Mutating a minibinder against a sunflower BTB-POZ protein

The target was a BTB-POZ family chromatin remodeling and transcription regulator from Helianthus annuus.

Target sequence: MDSDSNSSIVRLNIGGSMFCTTVDTLTNREPHSMLAAMFSGRHTVHKDSDTGYVFVDRDGMHFRHILNWLRDGVVPVSDLSDLECSELLREAEYYQLLGLVDRINEVLNKKKDGQELTRTDIIKCIHSTKDGRVRLRGVNLSGLDLSKLALWSADFSYACLKNVIFSAASLEYCNFYRADLRSASLQSANLTEANLEGANLEGANLKGANLKGANLKGANLQRADLRFVNYLGMAVLDGADLLGAIR

Starting binder sequence: MEEFIEAMRKFLDSISGLDPESQQILSSAAANAFEKEAEKAGLSREEQRELARAFMHMFREMLRERSRRRRRR

A model of the two together, with the target as the first chain:
Amino acid sequence: MDSDSNSSIVRLNIGGSMFCTTVDTLTNREPHSMLAAMFSGRHTVHKDSDTGYVFVDRDGMHFRHILNWLRDGVVPVSDLSDLECSELLREAEYYQLLGLVDRINEVLNKKKDGQELTRTDIIKCIHSTKDGRVRLRGVNLSGLDLSKLALWSADFSYACLKNVIFSAASLEYCNFYRADLRSASLQSANLTEANLEGANLEGANLKGANLKGANLKGANLQRADLRFVNYLGMAVLDGADLLGAIR
Amino acid sequence: MEEFIEAMRKFLDSISGLDPESQQILSSAAANAFEKEAEKAGLSREEQRELARAFMHMFREMLRERSRRRRRR
């Protein structure tokens, strides 16, 4: 009698959703998971005496994606909505499926990097903030037209802002710490007391900008257009690179 | 100070019915104008910062009032 052939089949009841798979599927791809521990043969697994199913008190809505990951190493994260991805991630974390967790986060990070924000999105962000400060640290807004907007005190630290259009924008007290502003249009922008420490402003157009009290310590201003800048003498330029800047 | 605050309030009242983008564009322009006028009036950097904070606060309050009116519809 070959009990091993019968023992390779696992019947799961995940919160009322029924699944059928194998011990190999549950144990091979994610050997350190909760599912692997349950079905490794080291523990007695309690089955419903009437049905033979192993009950797991979890939402089974996305469990098919977990099984397909365990079978094939594939999950359709790009085809799932953000809500569905977050629900799947929560279940992957519960079962300690660290490979799947890493895969979901890897794809979500690529989506976030490639997501294009619009001018309207930024306006909505301004209107919805709880404390009136727009938090855009590390975001990619390259090439976006943000001209003439009231962006007071916004946090753009570490943001990717290459070729962004800030012409005539109100940027007083903004944080641009180590932001990438290469070839940005900042003409006539108000940068009063903005923090531009370590920012990359190479080739940026600052013509007519107001730099009263701005911190440009260590900023890269190579080939920047600084003609008609207001209050340049009141800016902190310690360690700034002005090679080829137009004054 | 009182004259600047009154002018800021009147300006924001005048634009409170406009679309969000127009409110942004006009408020940015107004902030620059108020800054120039404060400089001409000889206000200190601290007084200029105080005015800027006041304008930002009043602008945010204008946005909150618009949100409440939309919900009541």
């Amino acid at each position: 009698m070959d009990s091993d052939s019968n023992s390779s089949i696992v019947r799961l009841n995940i919160g009322g959703s029924m699944f059928c798979t194998t011990v190999d599927t549950l144990t091979n791809r994610e050997p350190h998971s909760m599912l692997a521990a349950m079905f490794s043969g080291r523990h007695t697994v309690h089955k419903d005496s009437d049905t033979g199913y192993v009950f797991v008190d979890r939402d089974g809505m996305h469990f098919r994606h977990i099984l397909n990951w365990l079978r094939d190493g594939v999950v359709p994260v790009s085809d799932l909505s953000d809500l569905e991805c977050s629900e799947l991630l929560r279940e992957a974390e519960y079962y300690q499926l660290l490979g799947l967790v890493d895969r979901i986060n890897e794809v979500l990070n690529k989506k976030k990097d490639g997501q294009e924000l619009t001018r309207t999105d930024i306006i909505k962000c301004i209107h919805s903030t709880k404390d009136g400060r727009v938090r855009l640290r590390g975001v990619n807004l390259s090439g976006l037209d943000l001209s003439k907007l009231a962006l007071w005190s916004a946090d753009f630290s570490y943001a990717c802002l290459k070729n962004v259009i800030f012409s005539a924008a109100s940027l007083e007290y903004c944080n641009f710490y180590r932001a990438d502003l290469r070839s940005a249009s900042l003409q006539s922008a108000n940068l009063t007391e903005a923090n531009l420490e370590g920012a990359n402003l190479e080739g940026a157009n600052l013509k007519g900008a107001n730099l009263k009290g701005a911190n440009l310590k260590g900023a890269n201003l190579q080939r920047a257009d600084l003609r008609f800048v207001n209050y340049l003498g009141m800016a902190v330029l310690d360690g700034a690179d002005l090679l080829g800047a137009i004054r | 100070m009182e004259e600047f605050i009154e002018a800021m309030r009147k300006f924001l009242d005048s634009i409170s019915g406009l679309d969000p983008e127009s409110q942004q564009i006009l408020s940015s322009a107004a902030a620059n104008a108020f800054e120039k006028e404060a400089e001409k009036a000889g206000l200190s950097r601290e007084e200029q910062r105080e005015l800027a904070r006041a304008f930002m606060h009043m602008f945010r309050e204008m946005l909150r009032e618009r949100s409440r009116r939309r919900r009541r519809r």

All structures and outcomes described here are computed predictions, and none was measured experimentally.

Trial 1. The binder's Ala31 was changed to Glu, Asn32 to Lys and Arg49 to Met. On the target, they had respectively touched Trp152, hydrogen-bonded to Asn190 and formed a salt bridge with Glu193. Under this variant, interaction was predicted to be disfavoured, so the starting binder remained the working design. Lys32 found new backbone partners, but Met49 lost the salt bridge and Glu31 sat near the target's like-charged Glu172, either of which may have hurt.

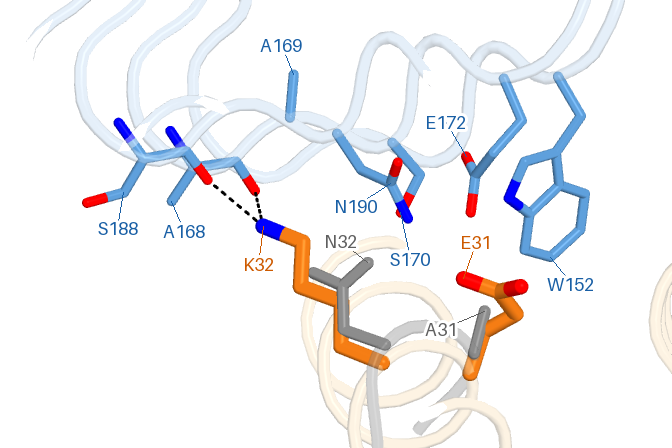
Asn32 to Lys and Ala31 to Glu near target Trp152, Glu172 and Asn190, with old side chains gray, new ones orange and target residues blue. Throughout, dashed lines are the polar contacts of just the one model drawn; the description keeps to bonds found in a majority of the models.

Trial 2. Gln24 to Phe replaced a binder helix 2 residue that lay against the target's Ile123, Ile126 and Leu149 and hydrogen-bonded to its Ala150 backbone. This binder was predicted to stick far worse than the working design. No reliable pose emerged, but a rigid ring unable to make that bond plausibly fitted poorly.

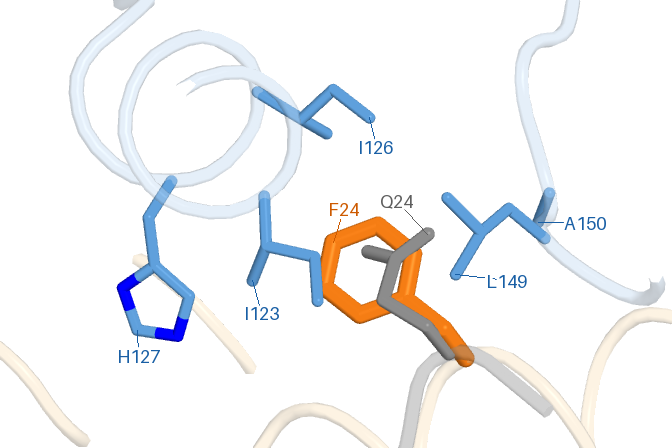
Gln24 to Phe near target Ile123, Ile126, Leu149 and Ala150.

Trial 3. Glu21 to Asn changed a binder residue that touched the target's Ile123 and formed a salt bridge with its Arg119. Applied to the working design, the mutation disfavoured predicted binding. The binder's placement was uncertain, though losing the negative charge opposite that arginine was a likely cause.

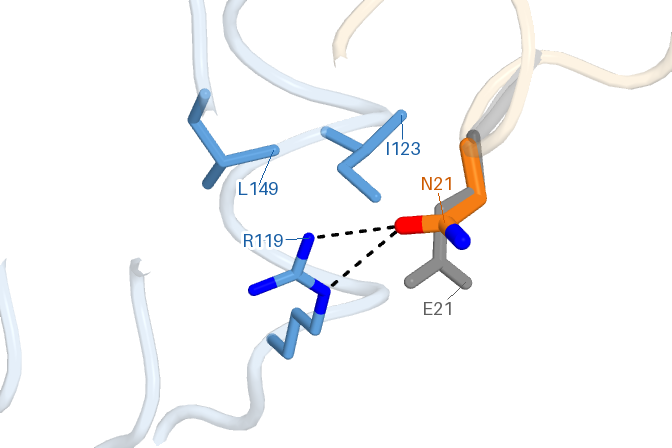
Glu21 to Asn near target Arg119 and Ile123.

Trial 4. The binder received Gln24 to Thr, at the contact with the target's Ala150 backbone, plus Ala52 to His and Leu63 to Ala in helix 3, where the old residues touched target Tyr173 and His127 respectively. Modelled in complex, the variant was seemingly a stronger binder, and it became the working design. Thr24 kept the backbone hydrogen bond, Ala63 still met His127, and His52 spanned the target's Trp152, Glu172 and Tyr173. That broader coverage may have helped, although no mutation was tried alone.

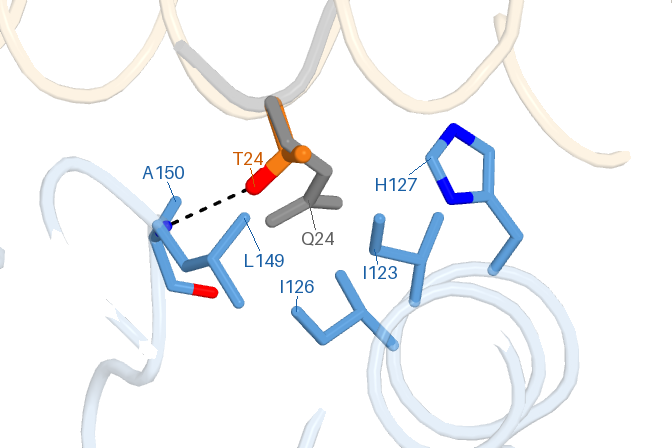
Gln24 to Thr near target Leu149 and Ala150.

Trial 5. Glu21 to Tyr, Ile25 to Val and Glu35 to Phe altered binder helix 2. On the target, the first residue had paired with Arg119, the second had touched Lys148, and the third had hydrogen-bonded to Asn190 and Thr192. In silico, the set lowered affinity sharply. It gave no dependable structure, perhaps because bulky rings displaced two polar anchors.

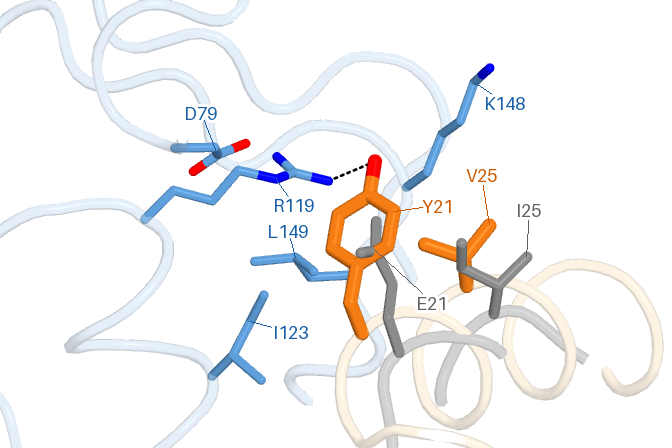
Glu21 to Tyr and Ile25 to Val near target Arg119 and Lys148.

Trial 6. Binder helix 3 received Arg45 to Glu, Arg49 to Lys and Phe59 to Val. Both arginines had formed salt bridges with the target's Glu193, while the phenylalanine rested on its Ile126 and Trp152. Interaction was predicted to be strongly disfavoured. The pose was unresolved, but reversing a charge beside Glu193 and shrinking a hydrophobic contact could both have contributed.

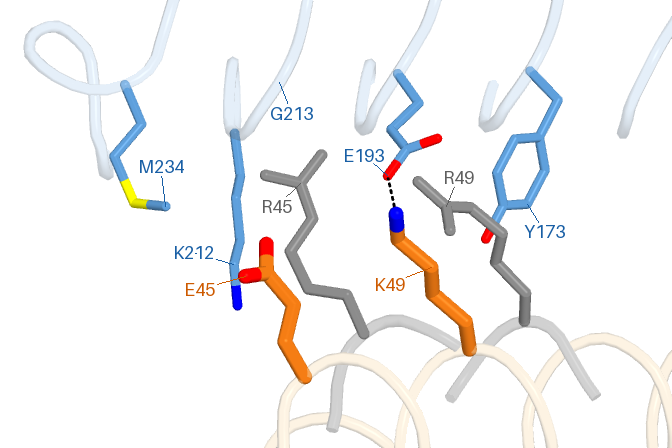
Arg45 to Glu and Arg49 to Lys near target Tyr173 and Glu193.

Trial 7. Ser28 to Met, Arg45 to Tyr and Arg49 to His replaced the same two binder arginines and a serine that touched the target's Ala150 and hydrogen-bonded to its Ser170. This binder was expected to stick far worse than the working design. It could not be placed reliably; crowding at position 28 and loss of both positive charges were possible reasons.

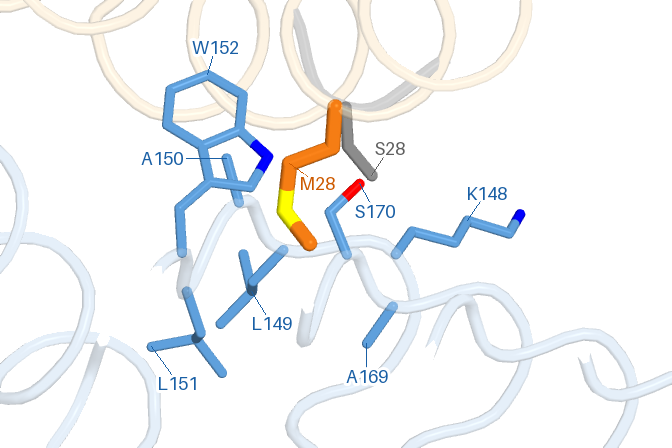
Ser28 to Met, laid onto the earlier design's pose, near target Ala150 and Ser170.

Trial 8. The binder's Ser27 went to Tyr, Phe59 to Pro and Arg60 to Ala. On the target, the serine had grazed Trp152, the phenylalanine had met Ile126 and Trp152, and the arginine had touched Thr129 and Gly132. Together, the mutations strongly disfavoured modelled binding. Tyr27 leaned on Trp152, but Pro59 and Ala60 made little contact, and binder residues 23, 24 and 32 lost hydrogen bonds. Proline may also have disturbed helix 3.

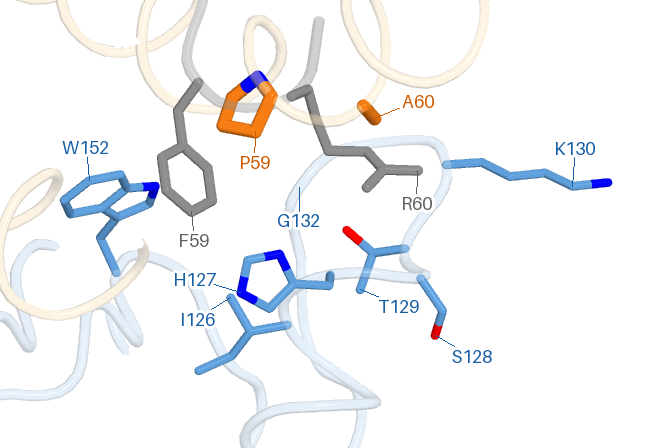
Arg60 to Ala and Phe59 to Pro near target Ile126, Gly132 and Trp152.

Trial 9. Glu21 to Trp, Ser28 to Val and Ala31 to Leu enlarged binder residues that contacted the target's Arg119, Ser170 and Trp152 respectively. The modelled variant appeared to be a much weaker binder. Without a trustworthy pose, the lost charge and added bulk along helix 2 were only candidate explanations.

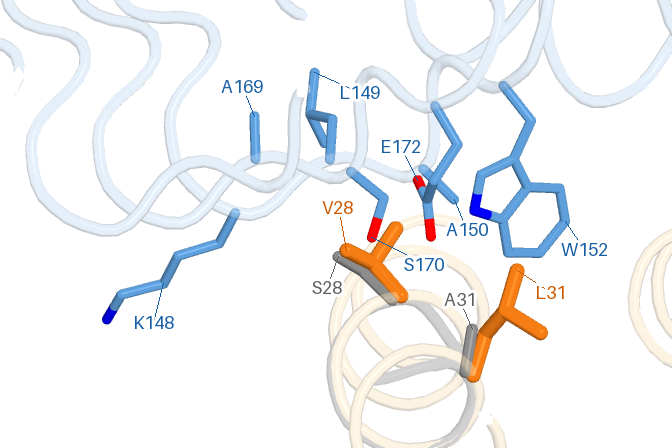
Ser28 to Val and Ala31 to Leu, laid onto the earlier design's pose, near target Trp152 and Ser170.

Trial 10. Ser28 to Ala removed the hydroxyl from the binder residue that touched the target's Ala150 and hydrogen-bonded to its Ser170. In silico, this raised affinity, and the mutation was carried forward. Ala28 still touched Ala150, although the bonds to Ser170 disappeared, as did one between binder Asn32 and target Asn190. The contacts did not explain the gain; alanine's preference for helices and easier burial might.

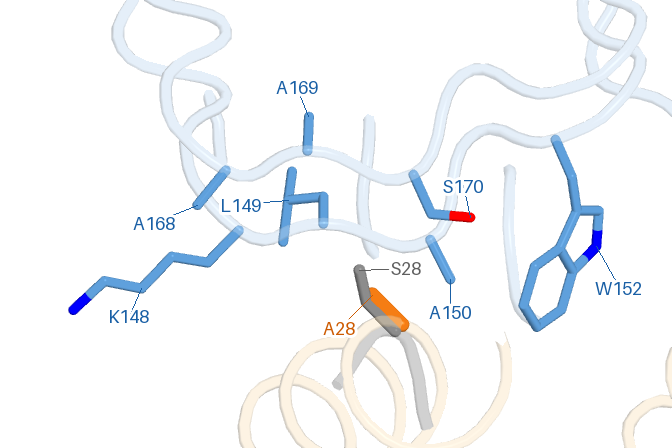
Ser28 to Ala near target Ala150 and Ser170.

Trial 11. Ser27 to Leu enlarged a binder residue that only brushed the target's Trp152. Under this variant, predicted interaction was heavily disfavoured. Leu27 settled against the tryptophan, but the binder's Phe59 lost contact with it, suggesting that the new packing displaced a more useful interaction.

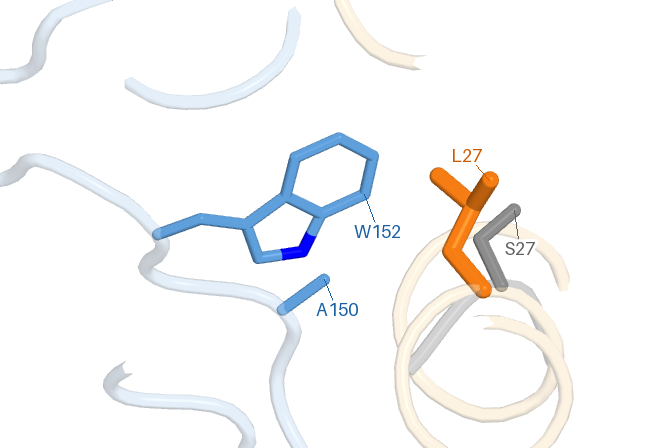
Ser27 to Leu near target Ala150 and Trp152.

Trial 12. The binder received Thr24 to Asn, Ser27 to Ala and Asn32 to Pro. The threonine had bonded to the target's Ala150 backbone, while the others lightly touched its Trp152 and Asn190 respectively. This binder was predicted to hold far less well than the working design. Asn24 kept the backbone bond, but the binder's Gln23 and Glu35 lost their hydrogen bonds, possibly in part because proline distorted helix 2.

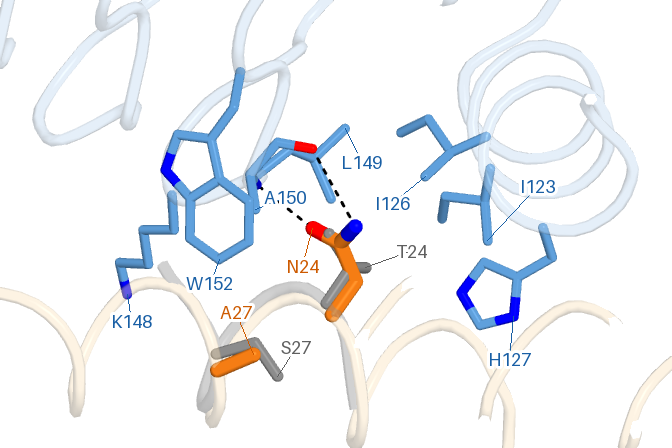
Thr24 to Asn and Ser27 to Ala near target Leu149, Ala150 and Trp152.

Trial 13. Thr24 to Asn and Ser27 to Ala were next combined with Glu35 to Gly. That binder glutamate had hydrogen-bonded to the target's Asn190 and Thr192 and paired with its Lys212. Applied to the working design, the set greatly disfavoured computed binding. Gly35 made no lasting contact, and binder Gln23 again lost its bond to target His127. Removing the glutamate probably mattered, but the two repeated mutations could have shared the blame.

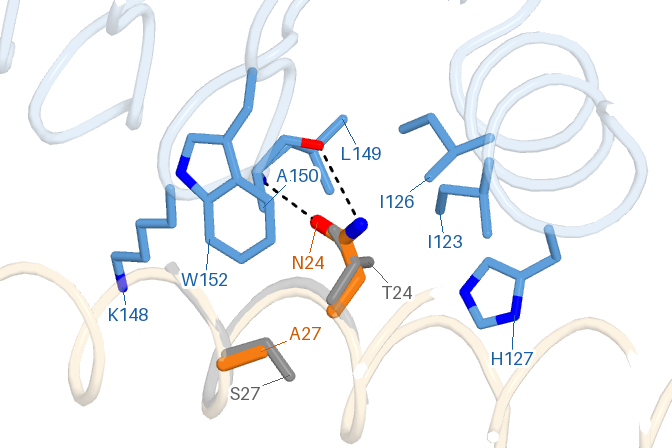
Thr24 to Asn and Ser27 to Ala near target His127, Ala150 and Trp152.

Trial 14. Ser27 to Leu, Ala28 to Gln and Arg45 to His changed binder residues that met the target's Trp152, Ala150 and Glu193 respectively. In the model, the variant seemed a far weaker binder. No convincing pose was found. Leu27 had already been costly alone, so the effects of the other two mutations remained unclear.

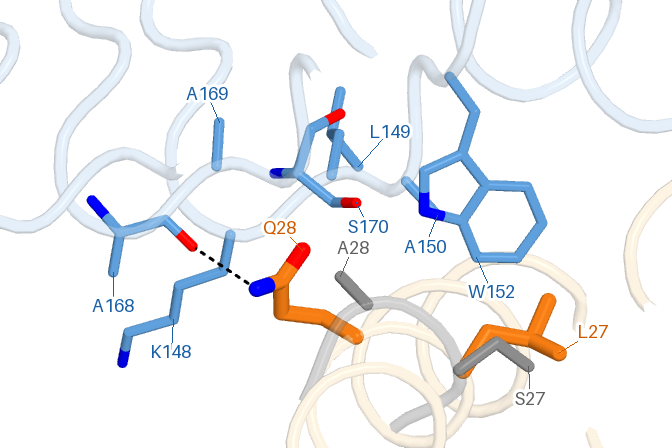
Ala28 to Gln and Ser27 to Leu near target Ala150, Trp152 and Ser170.

Trial 15. Binder helix 3 received Phe55 to Tyr, Met56 to Gln and Arg66 to Ser. The first two had rested on the target's Trp152, while the arginine had no stable contact. In silico, affinity rose, and the variant became the working design. Tyr55 and Gln56 stayed on Trp152, Gln56 added a hydrogen bond to target Ser153, and Ser66 remained unengaged. The binder's His52 and Asn32 also gained bonds to target Glu172 and Asn190 respectively. Adding polar contacts while keeping the tryptophan covered may explain the joint benefit.

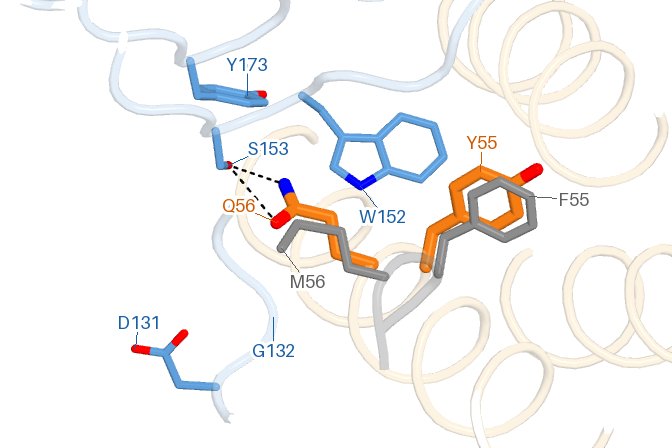
Met56 to Gln and Phe55 to Tyr near target Trp152 and Ser153.

Trial 16. His52 to Ile replaced the binder ring that lay against the target's Trp152 and Tyr173 and hydrogen-bonded to its Glu172. Interaction was predicted to be strongly disfavoured. Ile52 only grazed Tyr173, and the binder's Glu35 lost its links to target Thr192, Asn210 and Lys212. This single mutation suggested that histidine's flat, polar ring both suited the site and supported neighbouring contacts.

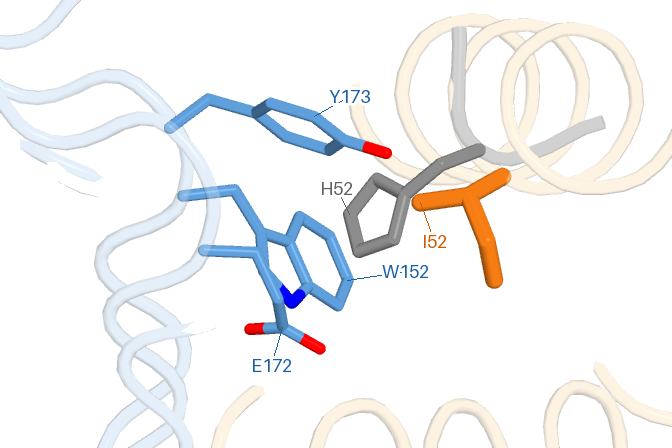
His52 to Ile near target Trp152, Glu172 and Tyr173.

Trial 17. The binder's Glu35 went to Gly, Glu37 to Leu and Gln56 to Met. On the target, the first had engaged Asn190, Thr192, Asn210 and Lys212, the second nothing consistently, and the third Trp152 and Ser153. This binder was expected to stick worse than the working design. Gly35 and Leu37 had no stable partners, and Met56 kept only Trp152. The loss of polar contacts, including those of binder Asn32, Gln48 and His52, was the likely cost.

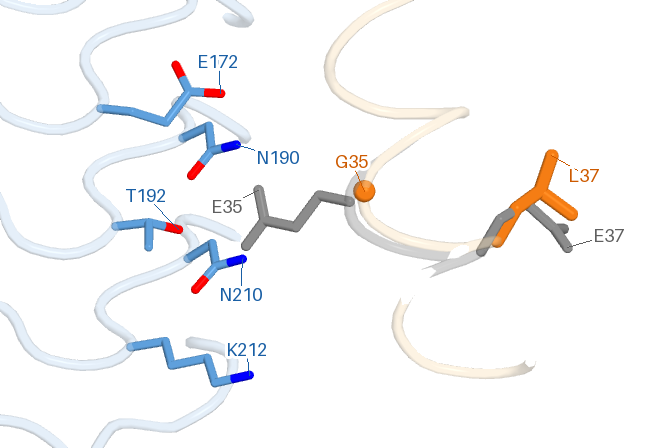
Glu35 to Gly and Glu37 to Leu near target Asn190, Thr192 and Lys212.

Trial 18. Pro20 to Ser changed a binder helix 2 residue resting on the target's His127. The mutation was predicted to be roughly binding-neutral, and the working design kept proline. Ser20 made the same contact, which apparently did not require the proline ring.

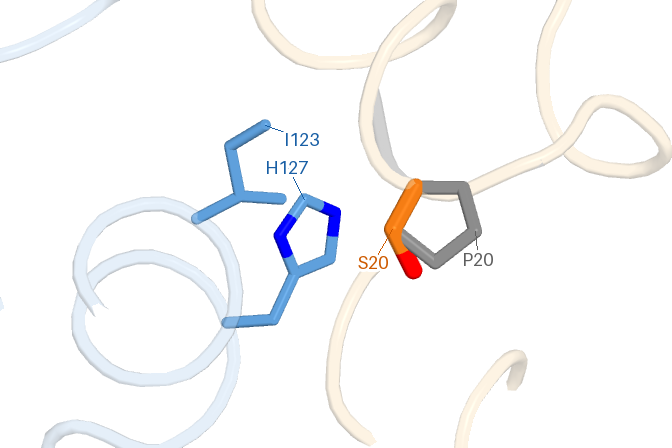
Pro20 to Ser near target Ile123 and His127.

The best design came from trial 15 and carried Gln24 to Thr, Ser28 to Ala, Ala52 to His, Phe55 to Tyr, Met56 to Gln, Leu63 to Ala and Arg66 to Ser. It was predicted to bind far better than the start, with a confidently modelled interface.

Final binder sequence: MEEFIEAMRKFLDSISGLDPESQTILSAAAANAFEKEAEKAGLSREEQRELHRAYQHMFREMARESSRRRRRR

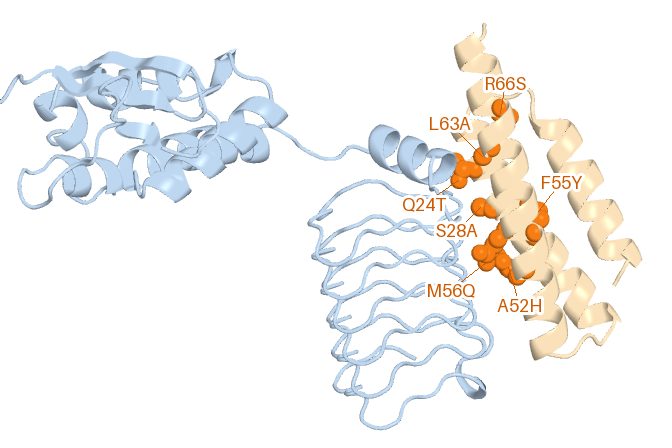
The whole final complex, with the target pale blue, the binder pale orange and side chains that differ from the start as orange spheres.

Along binder helix 2, the predictions favoured glutamate at 21 opposite the target's Arg119, and a small alanine at 28 against its Ala150. Less directly, they supported threonine at 24, bonded to that same target residue's backbone, and glutamate at 35 among the target's Asn190, Thr192, Asn210 and Lys212.

Along helix 3, they favoured histidine at 52, reaching the target's Trp152, Glu172 and Tyr173. Grouped mutations also pointed to arginines at 45 and 49 for the target's Glu193, and to binder Tyr55, Gln56 and Phe59 around its Trp152. Predicted binding suffered with phenylalanine at 24, leucine at 27 or isoleucine at 52, and with combinations that enlarged residue 28, removed salt bridges or put proline or glycine within the contacting helices.